Mutating a minibinder against a DUF7793 domain-containing protein

The target is a DUF7793 domain-containing protein from Bacteroidota.

Target sequence: MNFIKEIDLEKSVITLYDNRIVKIKFKDGVDFQLDDAIIANQTMFDIVDGNHFLSLVDTLNVRGQISNDAMKHFAKDPLTKGVRIAEAIVVDSLHNRILANFYLKFVKSHNPVKVFNNMDKAIVWLLEMYQKNY

Starting binder sequence: EETPESLEKFLEALMAFLMFLDENEEEFDEDETEDSLAKAFFEFVSKKYSDEEAKEFLRFFIEILKELFQ

Folding the sequences together gives this model.
Amino acid sequence: MNFIKEIDLEKSVITLYDNRIVKIKFKDGVDFQLDDAIIANQTMFDIVDGNHFLSLVDTLNVRGQISNDAMKHFAKDPLTKGVRIAEAIVVDSLHNRILANFYLKFVKSHNPVKVFNNMDKAIVWLLEMYQKNY
Amino acid sequence: EETPESLEKFLEALMAFLMFLDENEEEFDEDETEDSLAKAFFEFVSKKYSDEEAKEFLRFFIEILKELFQ
Repeated sequence: MNFIKEIDLEKSVITLYDNRIVKIKFKDGVDFQLDDAIIANQTMFDIVDGNHFLSLVDTLNVRGQISNDAMKHFAKDPLTKGVRIAEAIVVDSLHNRILANFYLKFVKSHNPVKVFNNMDKAIVWLLEMYQKNY
Repeated sequence: EETPESLEKFLEALMAFLMFLDENEEEFDEDETEDSLAKAFFEFVSKKYSDEEAKEFLRFFIEILKELFQ
């Protein structure tokens, strides 16, 4: 997949690729609050001009914290409803594996969510989810 | 009992536990078992919360462990 453009925010980097994948990569050591989640979701919506996208959540080689309100906003923001088709969360550390599985188990997103330990498998699954629906 | 308030309290306790894991990463790694993580979590929350809260938090944490160790 080929790079199109990238937005460097205070606490994350959002990257658009040519296959409808939008990657969000968290910066190391961040404490992600509600305002940060609002900005991130707005940025992802804007970078695709409101078109359908596949969310690739990259937590490799970074650790951080996220508030309840921020996590809930990622999952349930009306802005991304019907626009974010699926979320793949890529994890490596015990910290992030636990946190991602909290999100999966207890936070109800608008869209399917799956946790991976491999970036390539996450990308394949996202593309399959898109083909399945469109 | 998975009320929004109980999950909010659990996430706060969970984030504190994850910070504890990070500060003690030499003692914890990917080789941890489900049982060892459950014991460590329960010991951690038992020092900071009531017995009833700690037991409730453990129930939530075990659900996470089931997903993690499948």

All the structures and binding effects here are computed estimates, which experiments would have to confirm.

Variant 1. We begin with L11Y/E67I, and predicted binding is stronger than for the starting design. On the binder's first helix, Leu11 touches the target's Asn68 and Phe102. Tyrosine keeps both, reaches Ser67, Met71 and Leu99, and hydrogen-bonds to the backbone of Ile66. On the third helix, isoleucine preserves Glu67's contact with target Asn101 and adds Lys105, whose long hydrocarbon stem can suit a nonpolar neighbor. Either mutation could account for the gain, and both go forward as our template.

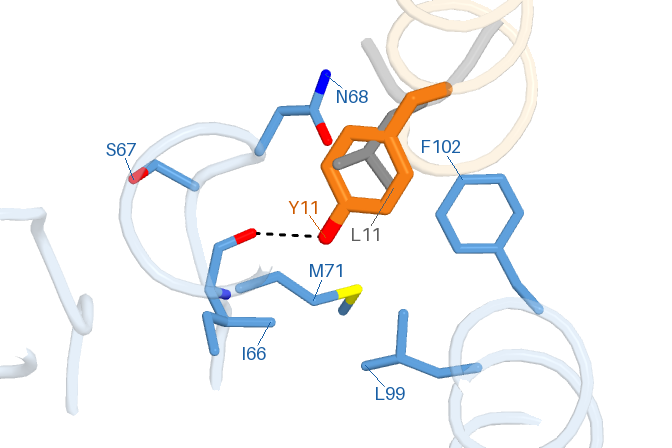
L11Y among target Ile66, Ser67, Asn68, Met71, Leu99 and Phe102, with the old side chain in gray, the new one in orange and target residues in blue. These views use one predicted model apiece and draw its polar contacts as dashes; the description keeps to bonds found in a majority of the models.

Variant 2. E2L/Y11P ranks lower than the template. Leucine in the binder's opening loop touches target Phe106, just as Glu2 does. Proline, however, retains only Asn68 and Phe102 from the tyrosine's broad footprint and gives up the hydrogen bond, while binder Leu7 loses Phe106. Proline is small and tends to disturb helices, so it is the likelier cause, though we don't see it alone.

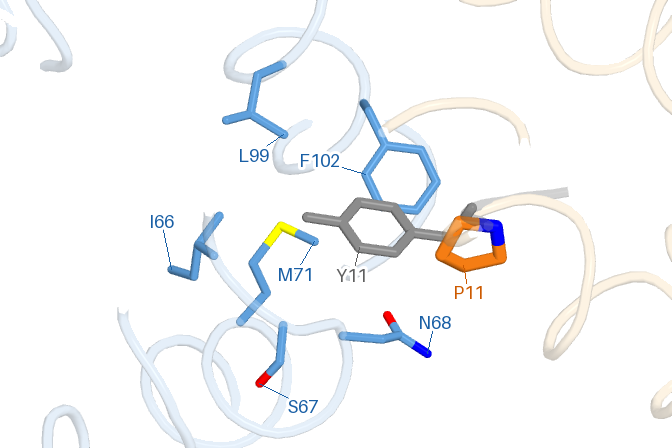
Y11P with target Ile66, Ser67, Asn68, Met71, Leu99 and Phe102.

Variant 3. I64V, on the third helix, is expected to hurt. Both side chains meet the target's Ile98, Asn101, Phe102 and Phe106, but valine is one carbon shorter, and binder Phe61 loses touch with Ile98. We can infer that this largely nonpolar patch needs a close fit, which a smaller residue may miss even with the same neighbors.

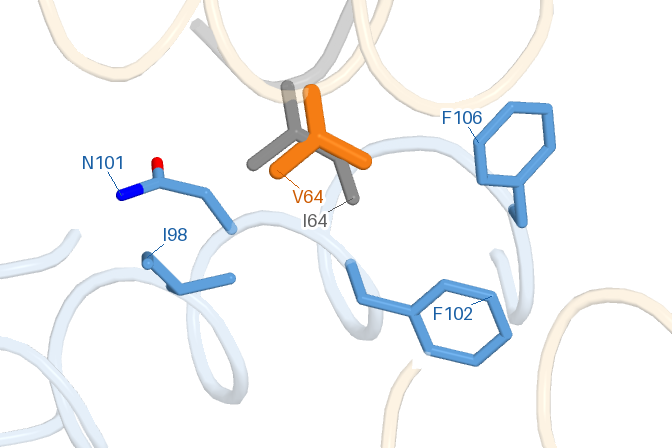
I64V with target Ile98, Asn101, Phe102 and Phe106.

Variant 4. With E2N/I64E, predicted binding is much weaker. Asn2 gives up the contact with target Phe106. Glu64 stays against Asn101, Phe102 and Phe106 but loses Ile98, as does binder Phe61, and binder Glu63 no longer rests against Lys105. Placing a carboxylate between aromatic rings usually costs hydration with little in return, which probably explains much of this pair's drop.

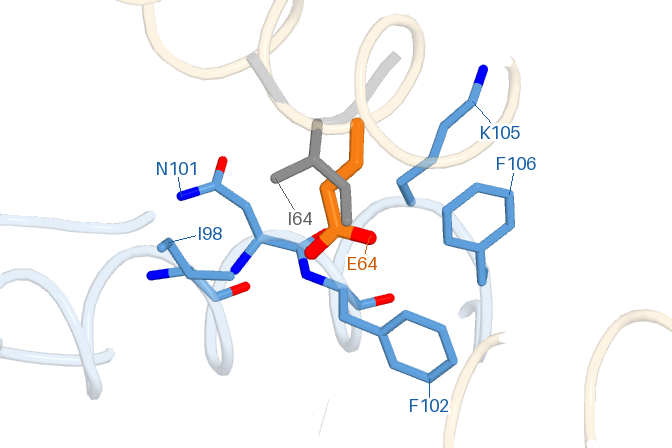
I64E with target Ile98, Asn101, Phe102, Lys105 and Phe106.

Variant 5. E8D/Y11F ranks about level with the template, so neither mutation is kept. On the first helix, Glu8 lies near the like charge of target Asp69, whereas aspartate forms a hydrogen bond to Asn68 and a salt bridge with Lys72. Phe11 still meets Ser67, Asn68, Met71 and Phe102, but loses Leu99 and the bond to Ile66. Gains and losses may cancel here, or these polar contacts may simply be worth little.

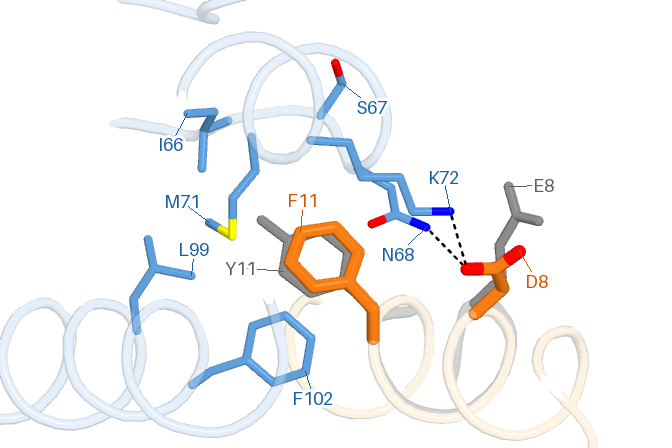
Y11F and E8D with target Ile66, Ser67, Asn68, Met71, Lys72, Leu99 and Phe102.

Variant 6. L7A/E25Q is expected to be a far weaker binder. Leu7, on the first helix, lies against target Phe106; alanine makes no lasting contact, and binder Glu63 also loses that ring. In the loop after the helix, neutral glutamine trades Glu25's salt bridge with target Arg63 for a glancing touch. The variant removes both nonpolar cover and a charge pair, and on its own it cannot tell us which matters more.

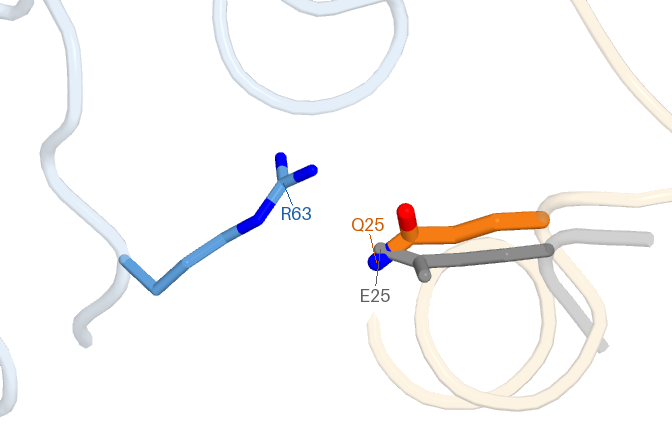
E25Q beside target Arg63.

Variant 7. M15Y/I64Y ranks far lower. In the template, Met15 on the first helix touches target Gln65, and Ile64 fits against Ile98, Asn101, Phe102 and Phe106. With both tyrosines present, the binder cannot be placed reliably, so we have no new contacts to read. Crowding by one or both rings is plausible, but remains a guess.

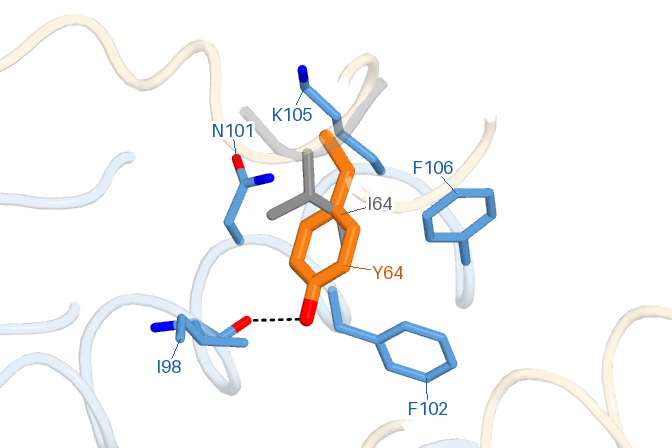
I64Y with target Ile98, Asn101, Phe102, Lys105 and Phe106.

Variant 8. For L18V/E25I, predicted binding is essentially unchanged, and the template stays. Val18, on the first helix, keeps the leucine's contacts with target His95 and Ile98 and adds Leu99. Ile25 only brushes Arg63. Elsewhere, binder Phe10, Met15 and Met19 pick up contacts, while Ile64 loses Ile98. The salt bridge from Glu25 therefore looks dispensable, unless those gains hide its loss. That points toward L7A as the main cost in variant 6, without proving it.

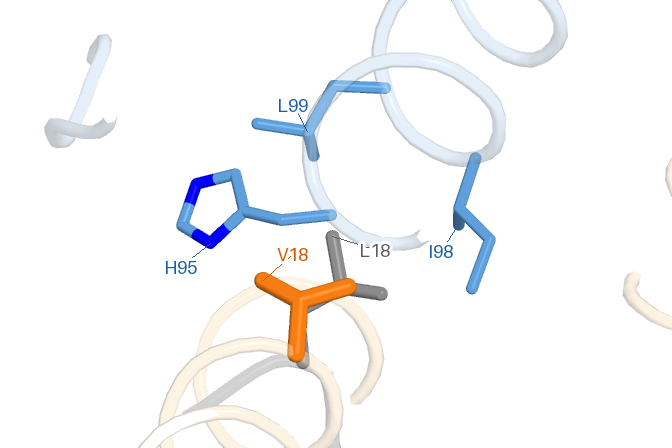
L18V with target His95, Ile98 and Leu99.

Variant 9. Y11F/F60M is expected neither to help nor to hurt, and is set aside. Phe11 again loses target Leu99 and the hydrogen bond to Ile66. Methionine on the third helix takes over Phe60's contact with Phe106, which binder Phe10 now reaches too. Since phenylalanine at position 11 is tolerated alongside different partner mutations, the ring probably matters more than the hydroxyl.

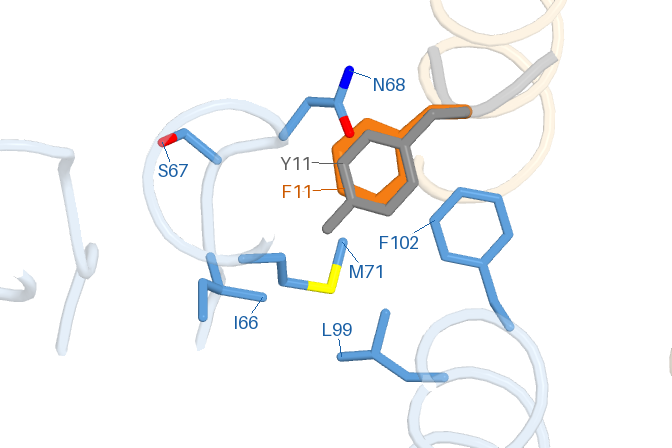
Y11F with target Ile66, Ser67, Asn68, Met71, Leu99 and Phe102.

Variant 10. Predicted binding is much weaker with L37F/F60W. Each larger residue keeps its predecessor's partner: target Leu94 for position 37 on the second helix, and Phe106 for position 60. Neither gains a new one, while binder Phe61 loses Ile98 and Glu63 loses Phe106. The extra bulk may displace neighbors or strain the binder's own core, but the contacts do not fully explain so large a drop.

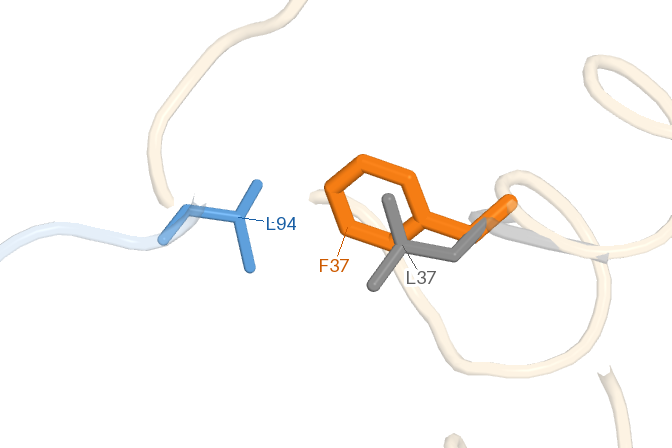
L37F beside target Leu94.

Variant 11. E32K/I64V is expected to be a weaker binder than the template. Position 32 sits in a binder loop and has no stable target contact with either charge. Val64 keeps the isoleucine's partners, and binder Phe61 again loses target Ile98, although Leu18 gains Leu99. This echoes variant 3, so the valine alone is enough to account for the direction of the result.

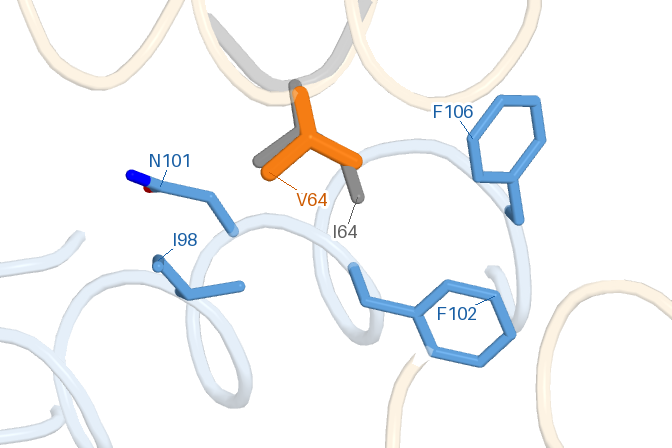
I64V with target Ile98, Asn101, Phe102 and Phe106.

Variant 12. E63H/I67F, a pair on the third helix, ranks lower. Histidine stays against the target's Lys105 and Phe106 but lacks Glu63's salt bridge to the lysine. Phe67 keeps the isoleucine's contacts with Asn101 and Lys105 and extends to Leu104. That extra reach does not rescue the variant; the missing charge pair may outweigh it, or the ring may fit less well.

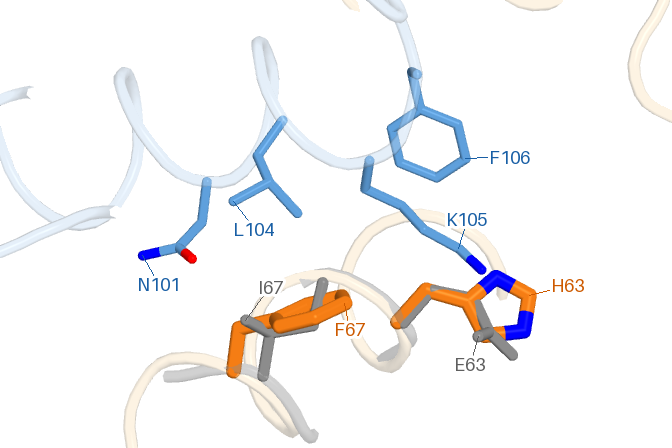
I67F and E63H with target Asn101, Leu104, Lys105 and Phe106.

Variant 13. At the same positions, E63W/I67H is expected to hurt. Trp63 touches target Lys105 and Phe106, with a backbone hydrogen bond to the lysine in place of the salt bridge. His67 also hydrogen-bonds to Lys105, but loses Asn101, which binder Leu68 picks up. Neutral hydrogen bonds may be a poor substitute for a charge pair here. Still, this variant and the previous one both remove Ile67 as well, so we can't separate the effects.

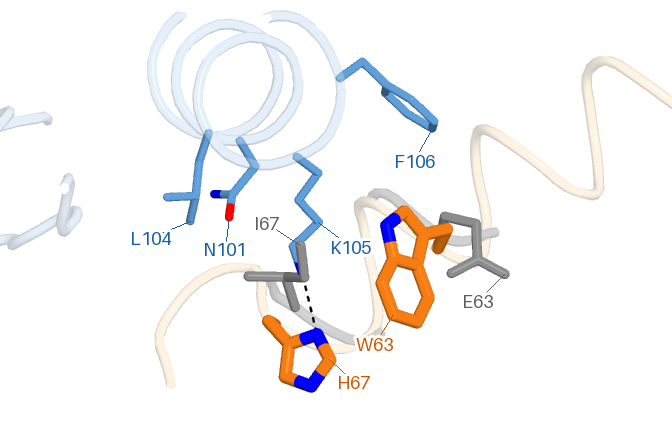
E63W and I67H with target Asn101, Leu104, Lys105 and Phe106.

Variant 14. E32M leaves predicted binding about where it is, and we keep the template. Neither glutamate nor methionine at this loop position makes a persistent contact with the target. A nonpolar side chain presumably offers little when it has no surface to rest against.

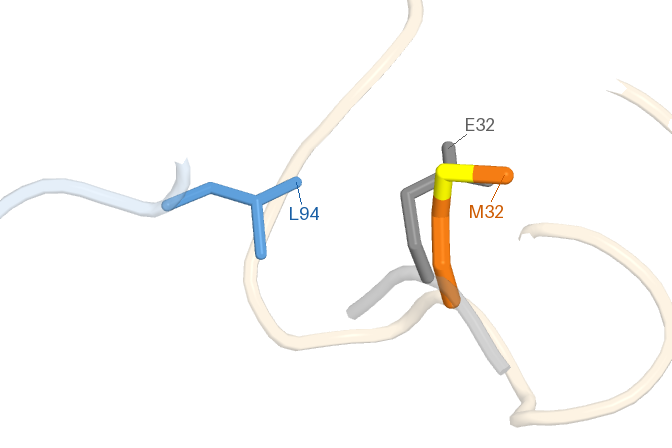
E32M with target Leu94.

Variant 15. E2A ranks much the same as the template and is not retained. Alanine loses Glu2's contact with target Phe106, so that contact from the binder's opening loop seems to count for little. This supports reading variants 2 and 4 mainly through their mutations at positions 11 and 64.

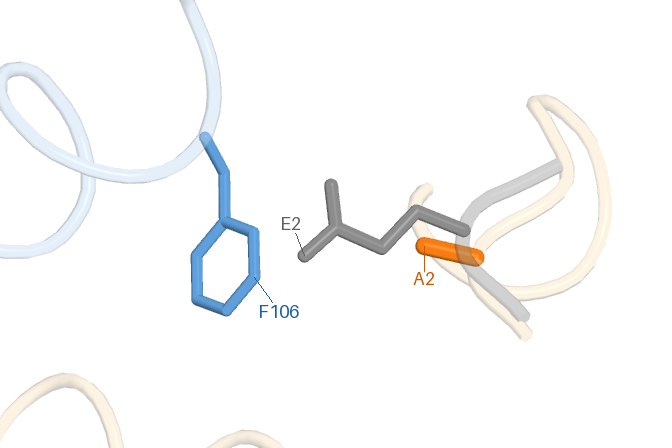
E2A with target Phe106.

Variant 16. L68M is expected to help. Near the end of the third helix, Leu68 touches only target Arg97. Methionine keeps that contact, adds a backbone hydrogen bond to the arginine, and reaches Ile98 and Asn101, while binder Ile67 lets go of Asn101. The longer, unbranched side chain probably follows the target helix more closely. This mutation is made alone, so it earns the credit, and it joins the template.

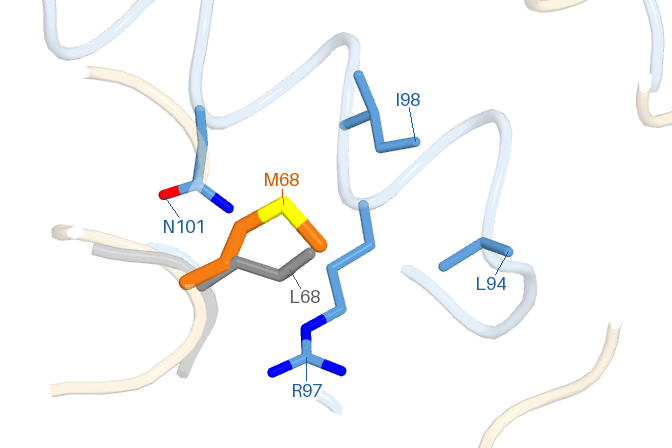
L68M with target Leu94, Arg97, Ile98 and Asn101.

Variant 17. Against the updated template, L7F/M68H has weaker predicted binding. Phe7 keeps the leucine's contact with target Phe106 and adds Phe102, while binder Tyr11 loses Leu99. His68 touches Arg97 and hydrogen-bonds to Asn101, but gives up Ile98 and the backbone bond. Binder Glu8, Met15 and Ile67 gain contacts, to no net benefit. A rigid, polar ring may suit this spot less than methionine, though Phe7 could share the cost.

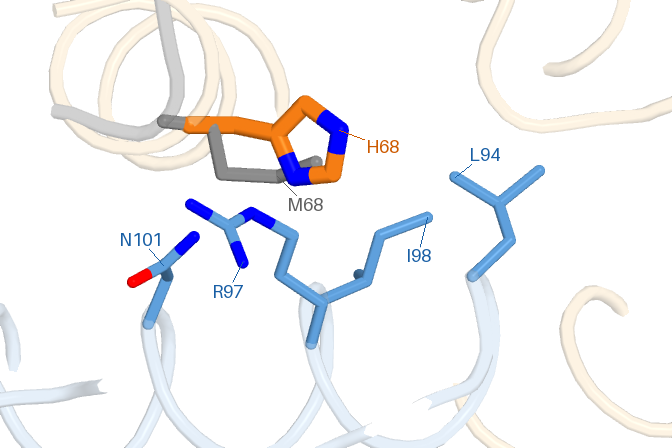
M68H with target Leu94, Arg97, Ile98 and Asn101.

The best design overall is variant 16, which carries L11Y/E67I/L68M. It ranks higher than the starting design, and its interface is predicted with confidence.

Final binder sequence: EETPESLEKFYEALMAFLMFLDENEEEFDEDETEDSLAKAFFEFVSKKYSDEEAKEFLRFFIEILKIMFQ

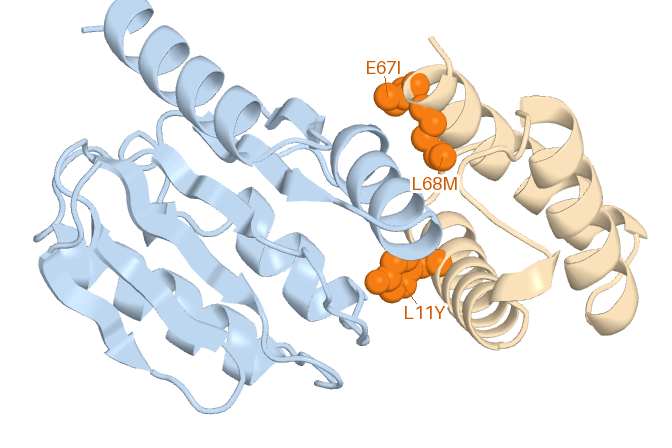
The final complex, with the target in pale blue, the binder in pale orange and the side chains that differ from the start as orange spheres.

So what does this target want? The predictions favor close nonpolar cover of its helical face from Leu94 to Phe106. Binder Ile64 is central, meeting Ile98, Asn101, Phe102 and Phe106, and every variant that replaces it ranks lower. They also favor an aromatic ring at binder position 11, between target Met71 and Phe102, a flexible methionine at position 68 along Arg97, Ile98 and Asn101, and probably leucine at position 7 against Phe106. Binder Ile67, beside Leu104 and Lys105, belongs to the favored set, though its own contribution is never isolated.

Around the edge, the predictions lean toward keeping binder Glu63 paired with target Lys105. Binder Asp22 engages Arg63 and His95 but is never varied, while positions 2, 25 and 32 appear more forgiving. The changes to avoid are a smaller or charged residue at position 64 and, judging from paired mutations, proline at 11, alanine at 7, and bulkier rings at 15 with 64 or at 37 with 60.